User: The target is an MGMT family protein from Vibrionaceae: MKWNQLLDLLKSSLPLGSITTYGELSDHLFGHREGGQSVRSMLQAAVDSDFTNSRFTNRVIYTNGKVADVNGQIYQLEAEGIEIKDNRVDLSKVKLVTF

The starting nanobody, numbered sequentially along its chain, is: EVQLVESGGGVVQPGGSLRLSCAASGFTFSDYEMYWYRQAAGIERELIASIGSDGLPEYVDSVKGRFTISRDNSENTMYLQMNSLRAEDTGLYYCARAGISSSYSPGQRPPYYLYWGQGTLVTVSS

Predicted starting complex, target first:
Amino acid sequence: MKWNQLLDLLKSSLPLGSITTYGELSDHLFGHREGGQSVRSMLQAAVDSDFTNSRFTNRVIYTNGKVADVNGQIYQLEAEGIEIKDNRVDLSKVKLVTF
Amino acid sequence: EVQLVESGGGVVQPGGSLRLSCAASGFTFSDYEMYWYRQAAGIERELIASIGSDGLPEYVDSVKGRFTISRDNSENTMYLQMNSLRAEDTGLYYCARAGISSSYSPGQRPPYYLYWGQGTLVTVSS
Repeated sequence: MKWNQLLDLLKSSLPLGSITTYGELSDHLFGHREGGQSVRSMLQAAVDSDFTNSRFTNRVIYTNGKVADVNGQIYQLEAEGIEIKDNRVDLSKVKLVTF
Repeated sequence: EVQLVESGGGVVQPGGSLRLSCAASGFTFSDYEMYWYRQAAGIERELIASIGSDGLPEYVDSVKGRFTISRDNSENTMYLQMNSLRAEDTGLYYCARAGISSSYSPGQRPPYYLYWGQGTLVTVSS
């Protein structure tokens, strides 16, 4: 699967103020939750192609709620109303998208 | 100096419409993601709509289908068309600009503050 197909999935499934995780995407794309690194690489390829794609890729976080501070992710999620403490989102307080 | 000036607020009946404007100056408007927030009395400001530098709009569920965000980069102006207004839409509406426009490098901590306008009051009264 190429990164543009993954990006299109995010655009159609992840509205403003919602998030998903690498594990959820891995499960959807590969049938198992161990492809998170491949998912992350595809998302970064999208951002490397056009930084404005980060608007959608920044809505993907680690399965335990941890947020990496890359591509402006923390800034964007806070602007979208998602509370982040110690680089972590409380998954019980957010709209978590599953596939 | 970054300036954002909202206008178009007013008093309107439920079911009515208003169009808000945000006139921007002091920066390259087309390079920035822009936002509309609103604040009801006694409540934290809430993000209601965003529009990327690419023109792609997004909305929270409570306004989707009723509100339309747009931008005119040639006029340095963002708009919010609000239709089918409800009493719960009453509040002070702010436009906001993202911190910086240039791409962040991986590992950089971006500035997370927003630049805010003064707000324009929308009152929906029955």

Advisor: Every structure and binding effect described here is computed, not measured.

User: Tell me if tryptophan in place of the nanobody's Ile51, in CDR2, compromises binding.

Advisor: Yes, predicted binding is compromised. Neither version has a reliable pose, so contacts cannot explain why.

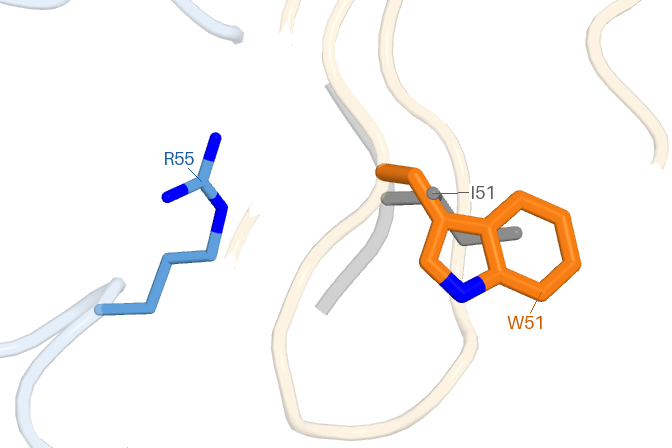
Tryptophan in place of Ile51, with target Arg55 (old side chain gray, new orange, target residues blue). Throughout, dashed lines are the polar contacts of just the one model drawn; only those that persist from model to model count as bonds in the text.

User: Is a variant with leucine in place of Gly52 in CDR2 and aspartate in place of Ala98 in CDR3 worse at binding?

Advisor: Yes, it is predicted to be worse, and its placement remains uncertain.

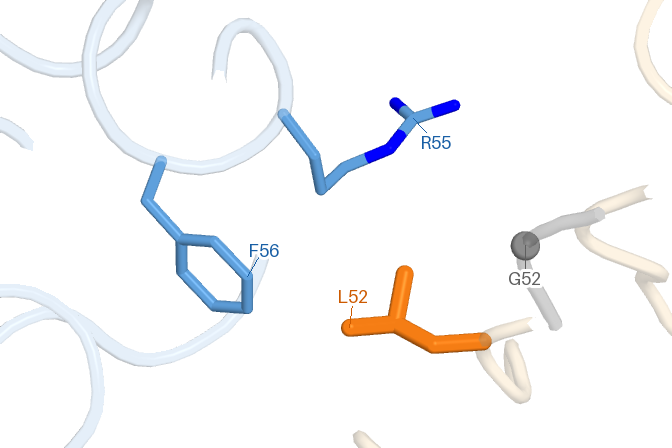
Leucine in place of Gly52, with target Arg55 and Phe56.

User: Explain whether tyrosine in place of Asp54 in CDR2, with tryptophan in place of Tyr112 in CDR3, gains or loses affinity.

Advisor: It loses predicted affinity, with no dependable pose to interpret.

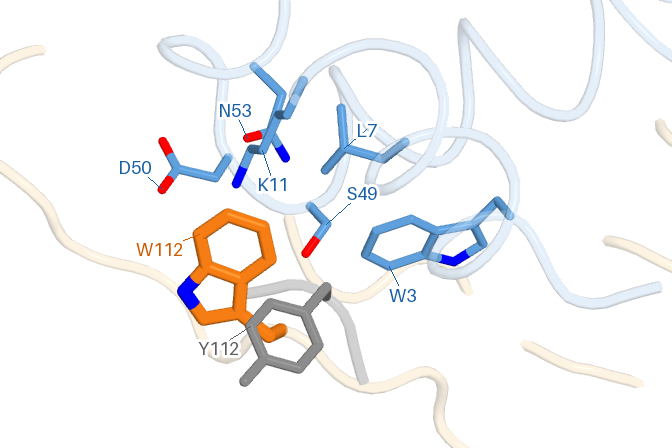
Tryptophan in place of Tyr112, the old binder overlaid on the new pose, with target Trp3, Leu7, Lys11 and Asp50.

User: Do aspartate in place of Tyr35 in CDR1 and serine in place of Gly52 make a weaker binder?

Advisor: Yes, a weaker one in the predictions, again without a settled pose. The starting design remains the baseline.

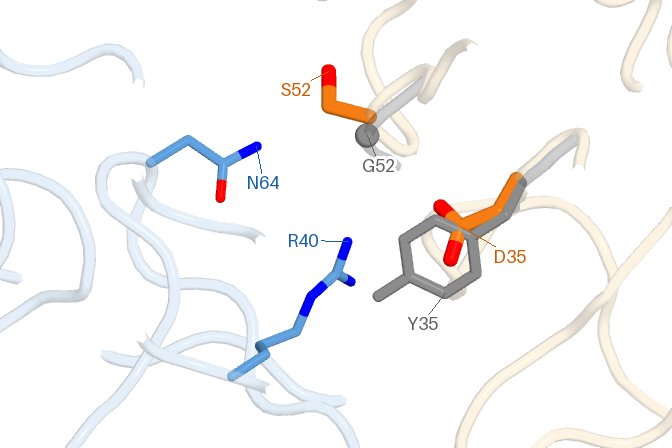
Asp35 and Ser52, the old binder overlaid on the new pose, with target Arg40 and Asn64.

User: What does phenylalanine in place of both Glu33 in CDR1 and Tyr104 in CDR3 do to affinity?

Advisor: It raises predicted affinity greatly, making this the baseline. A defined pose emerges, with Phe33 against target Thr52 and Arg55, and Phe104 against target Phe51. Nonpolar rings probably suit this helical patch, though this trial cannot apportion the credit.

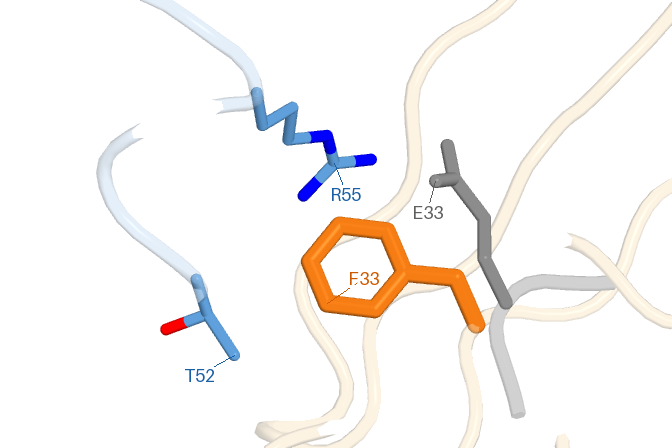
Phenylalanine in place of Glu33, with target Thr52 and Arg55.

User: In CDR3, Pro106 rests on target Asp48 and Tyr113 grazes target Tyr75. Tell me if arginine in place of Pro106, with phenylalanine in place of Tyr113, compromises binding.

Advisor: Yes, modelled binding suffers. Arg106 meets target Gln44 and forms a salt bridge with Asp48, and Phe113's backbone hydrogen-bonds to target Tyr75. However, binder Glu58 loses its hydrogen bond to the target's Leu16 backbone, which may outweigh those gains.

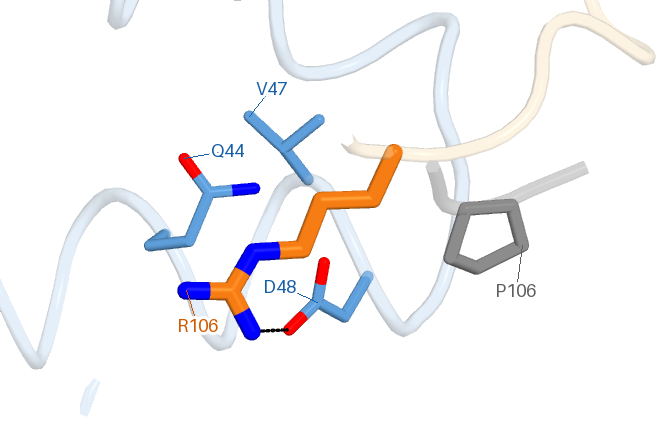
Arginine in place of Pro106, with target Gln44, Val47 and Asp48.

User: Ala98 also grazes target Tyr75. Is aspartate in place of Ala98, with phenylalanine in place of Tyr113, worse than the baseline?

Advisor: No, it is predicted to bind better, and both mutations are kept. Asp98 forms a salt bridge with target Arg55, while Phe113 only brushes Tyr75. The pose shifts: binder Phe33 gains target Phe56 and binder Tyr112 gains target Asn71, while contacts with target Ala79 and a backbone hydrogen bond to Arg55 disappear. The charge pairing plausibly helps, but is not isolated.

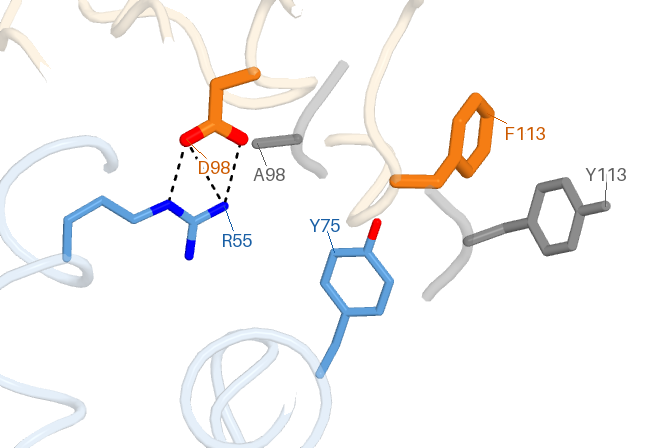
Aspartate and phenylalanine in place of Ala98 and Tyr113, with target Arg55 and Tyr75.

User: Leu56 in CDR2 lies against target Lys11 and Phe56, and Phe104 against target Phe51. Does aspartate in place of Leu56, with tyrosine in place of Phe104, gain or lose affinity?

Advisor: It loses computed affinity. Tyr104 retains target Phe51 and binder Pro106 picks up target Asp48, but Asp56 has no lasting partner. Either the new charge or the added hydroxyl could be responsible.

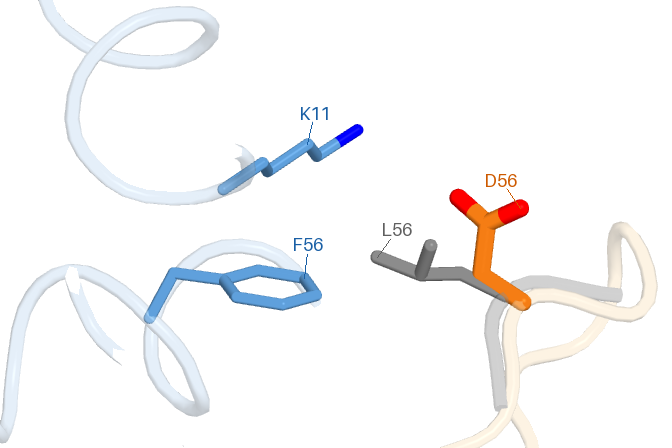
Aspartate in place of Leu56, with target Lys11 and Phe56.

User: Does serine in place of that same Leu56 make a weaker binder?

Advisor: Not weaker, just about equivalent in the predictions, so the baseline stays. Serine also gives up leucine's contacts, and binder Pro106 again meets target Asp48. Lost leucine packing alone therefore seems unlikely to explain the previous trial.

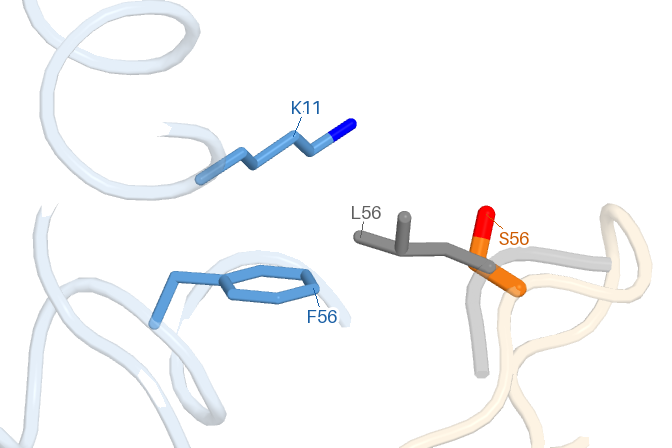
Serine in place of Leu56, with target Lys11 and Phe56.

User: Ser53 in CDR2 brushes target Thr52. What does threonine in place of Ser53 do to affinity?

Advisor: It raises predicted affinity and joins the baseline. Thr53 still only skims target Thr52, so contacts do not explain the gain; its branched side chain might steady the loop.

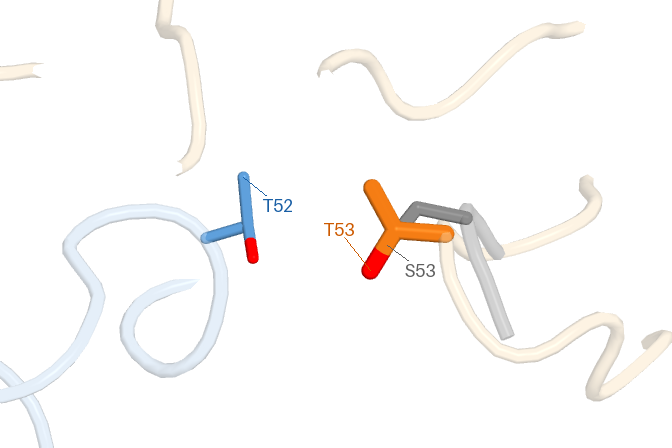
Threonine in place of Ser53, with target Thr52.

User: In CDR3, Ile100 sits against target Phe51, Thr52 and Arg55, and Pro110 against target Phe51. Tell me if methionine in place of Ile100, with isoleucine in place of Pro110, compromises binding.

Advisor: Yes, predicted binding falls sharply. Met100 keeps only target Phe51, Ile110 disengages, and binder Tyr112 leaves target Asn71 and Gly72. New loop contacts with target Val47 and Asn71 do not compensate. The fit may depend on isoleucine's shape, proline's rigidity or both.

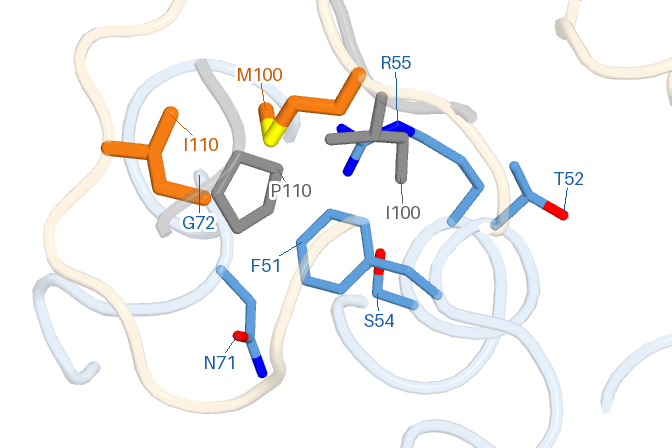
Methionine and isoleucine in place of Ile100 and Pro110, with target Phe51, Thr52, Arg55 and Asn71.

User: Phe33 touches target Thr52, Arg55 and Phe56. Is the variant with glutamate in place of Phe33 worse at binding?

Advisor: Yes, far worse in the predictions. Glu33 keeps target Thr52 and Arg55 but loses Phe56. Target Arg55 trades binder Asp98 and Ile100 for binder Ser50 and Glu58. This single reversal supports Phe33's importance, probably for both burying surface and organizing contacts around that arginine.

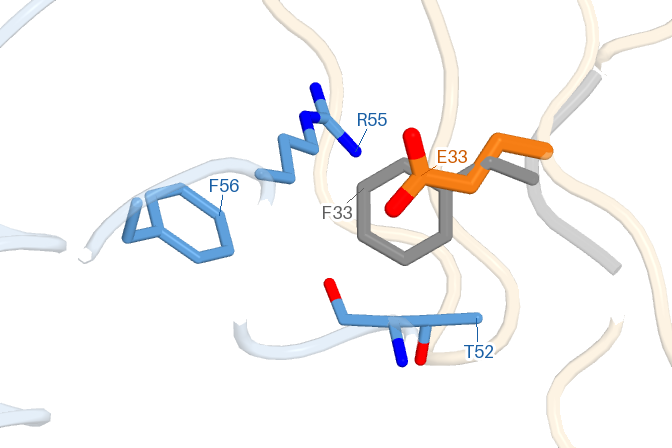
Glutamate in place of Phe33, with target Thr52, Arg55 and Phe56.

User: Ser101 in CDR3 lightly touches target Phe51 and Thr52. Explain whether tryptophan in place of Ser101 gains or loses affinity.

Advisor: It loses a great deal of predicted affinity, and no reliable pose remains. There is probably too little room for such a large ring.

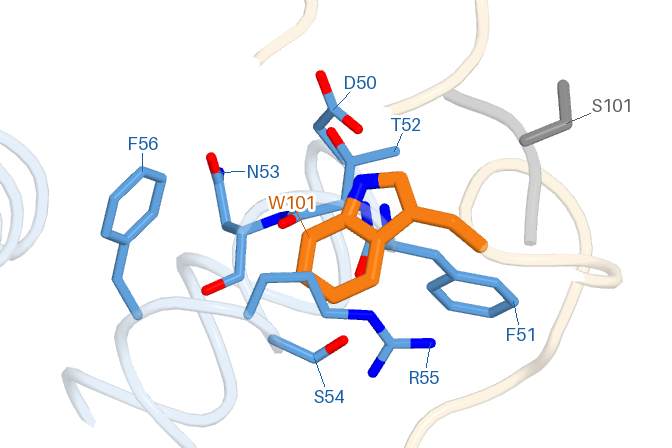
Tryptophan in place of Ser101, overlaid on the earlier pose, with target residues Asp50 through Phe56.

User: Gly107 in CDR3 skims target Phe51. Does arginine in place of Gly107 make a weaker binder?

Advisor: No, modelled binding is about equivalent, and the baseline stands. Arg107 finds no stable partner, so it probably faces solvent.

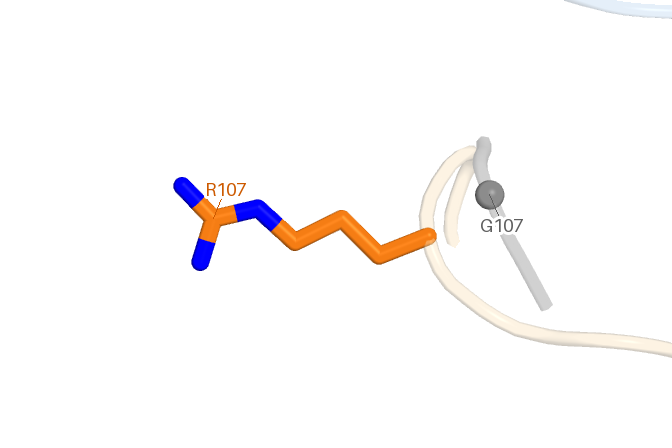
Arginine in place of Gly107, with no target residue near enough to draw.

User: Phe33 contacts target Thr52, Arg55 and Phe56, while Phe113 now has no persistent contact. What do glutamate in place of Phe33 and tyrosine in place of Phe113 do to affinity?

Advisor: They lower computed affinity greatly and leave the pose uncertain. Glu33 was very damaging alone, so it probably accounts for much of this.

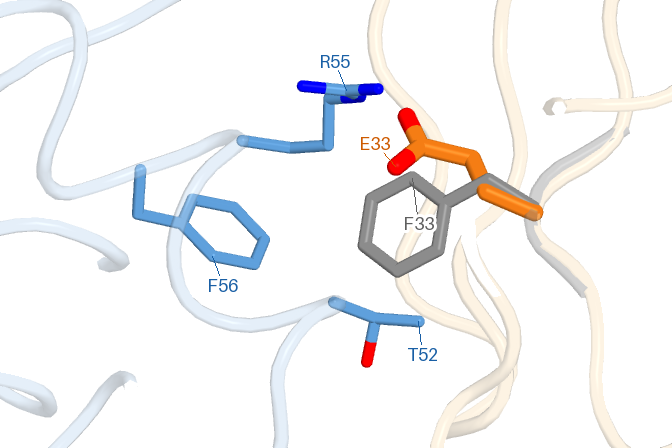
Glutamate in place of Phe33, overlaid on the earlier pose, with target Thr52, Arg55 and Phe56.

User: In CDR2, Ser50 grazes target Leu16, while Glu58 lies against that leucine, hydrogen-bonds to its backbone and pairs with target Arg59. Tell me if alanine in place of Ser50, with threonine in place of Glu58, compromises binding.

Advisor: Yes, predicted binding is severely compromised. Ala50 settles against target Leu16, but Thr58 hardly reaches it, and binder Leu114 loses target Tyr75. The short, neutral threonine reproduces neither of glutamate's polar bonds, a likely cause, although the mutations are not separated.

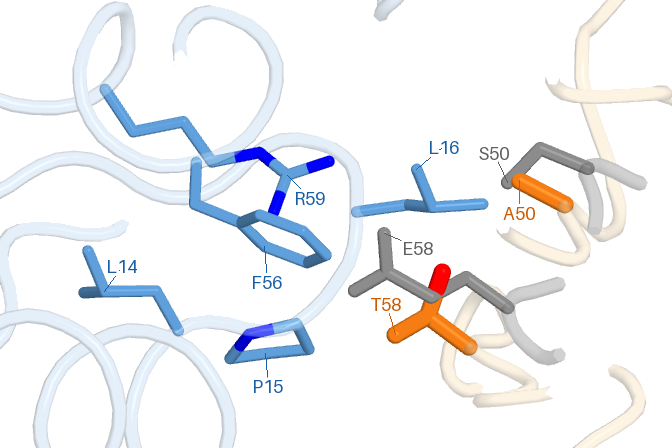
Alanine and threonine in place of Ser50 and Glu58, with target Pro15, Leu16 and Arg59.

User: Pro106 brushes target Asp48 and Phe51, and Tyr112 rests on target Asn71 and Gly72. Is arginine in place of Pro106, with lysine in place of Tyr112, worse at binding?

Advisor: No, it is predicted to be about equivalent, and is not carried forward. Arg106 forms a salt bridge with target Asp48, while Lys112 disengages. Binder Ile100 and Pro110 lose target Thr52 and Phe51, respectively. The new bridge may offset the lost packing.

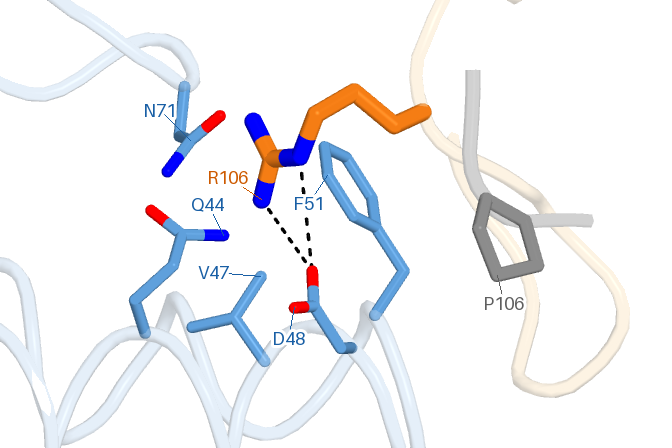
Arginine in place of Pro106, with target Gln44, Asp48 and Phe51.

User: Leu56 contacts target Lys11 and Phe56, and Tyr112 contacts target Asn71 and Gly72. Does aspartate in place of Leu56, with phenylalanine in place of Tyr112, gain or lose affinity?

Advisor: It loses predicted affinity heavily. Phe112 keeps both partners and adds target Tyr75, but Asp56 makes no lasting contact, and binder Asp54 loses its salt bridge to target Lys11. Both Asp56 variants fare worse while serine is tolerated, suggesting that a second negative charge near Asp54 is unfavorable, though Asp56 is never tested alone.

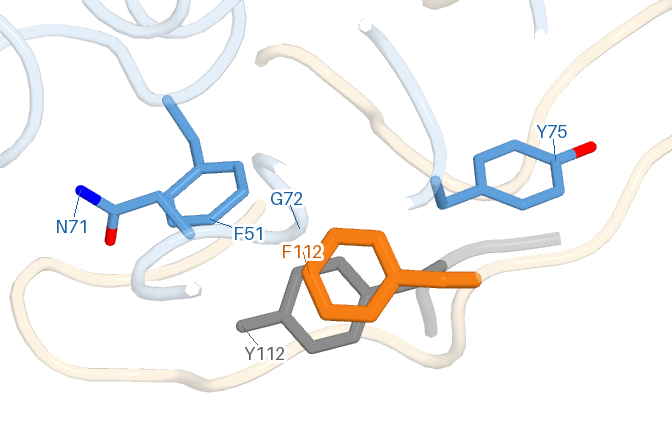
Phenylalanine in place of Tyr112, with target Phe51, Asn71, Gly72 and Tyr75.

User: Which design is best overall?

Advisor: The baseline carrying Phe33, Thr53, Asp98, Phe104 and Phe113 has a confidently modelled interface and is predicted to bind far better than the start: EVQLVESGGGVVQPGGSLRLSCAASGFTFSDYFMYWYRQAAGIERELIASIGTDGLPEYVDSVKGRFTISRDNSENTMYLQMNSLRAEDTGLYYCARDGISSSFSPGQRPPYFLYWGQGTLVTVSS

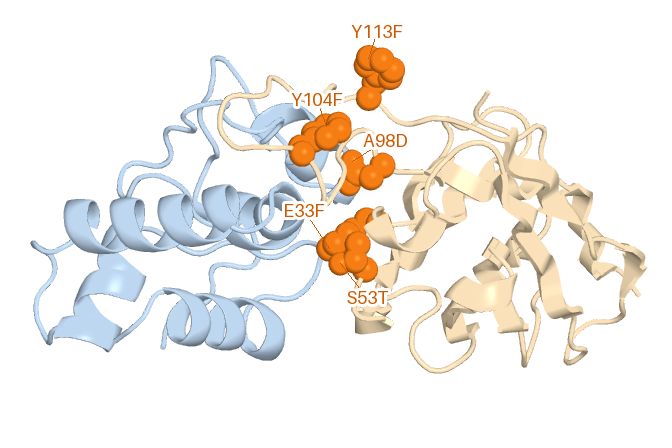
The final complex, with the target pale blue, the binder pale orange and the changed side chains as orange spheres.

User: What does this target want from a binder?

Advisor: The predictions favor nonpolar side chains over the target's Phe51, Thr52, Arg55 and Phe56, supplied by binder Phe33, Ile100, Phe104 and Pro110. Of these, Phe33 has the clearest individual support. Around that patch they favor acids facing positive charges: binder Asp54, Glu58, Asp61 and Asp98 pair with target Lys11, Arg59, Lys95 and Arg55, respectively. Binder Leu47, Tyr112 and Leu114 add packing, and threonine is preferred to serine at 53.

On the binder, serine at 56 and arginine at 107 are tolerated without benefit. The predictions argue against glutamate at 33 and tryptophan at 101 and, less certainly because the mutations come in pairs, against aspartate at 56, shortening Glu58, or replacing Ile100 and Pro110 together.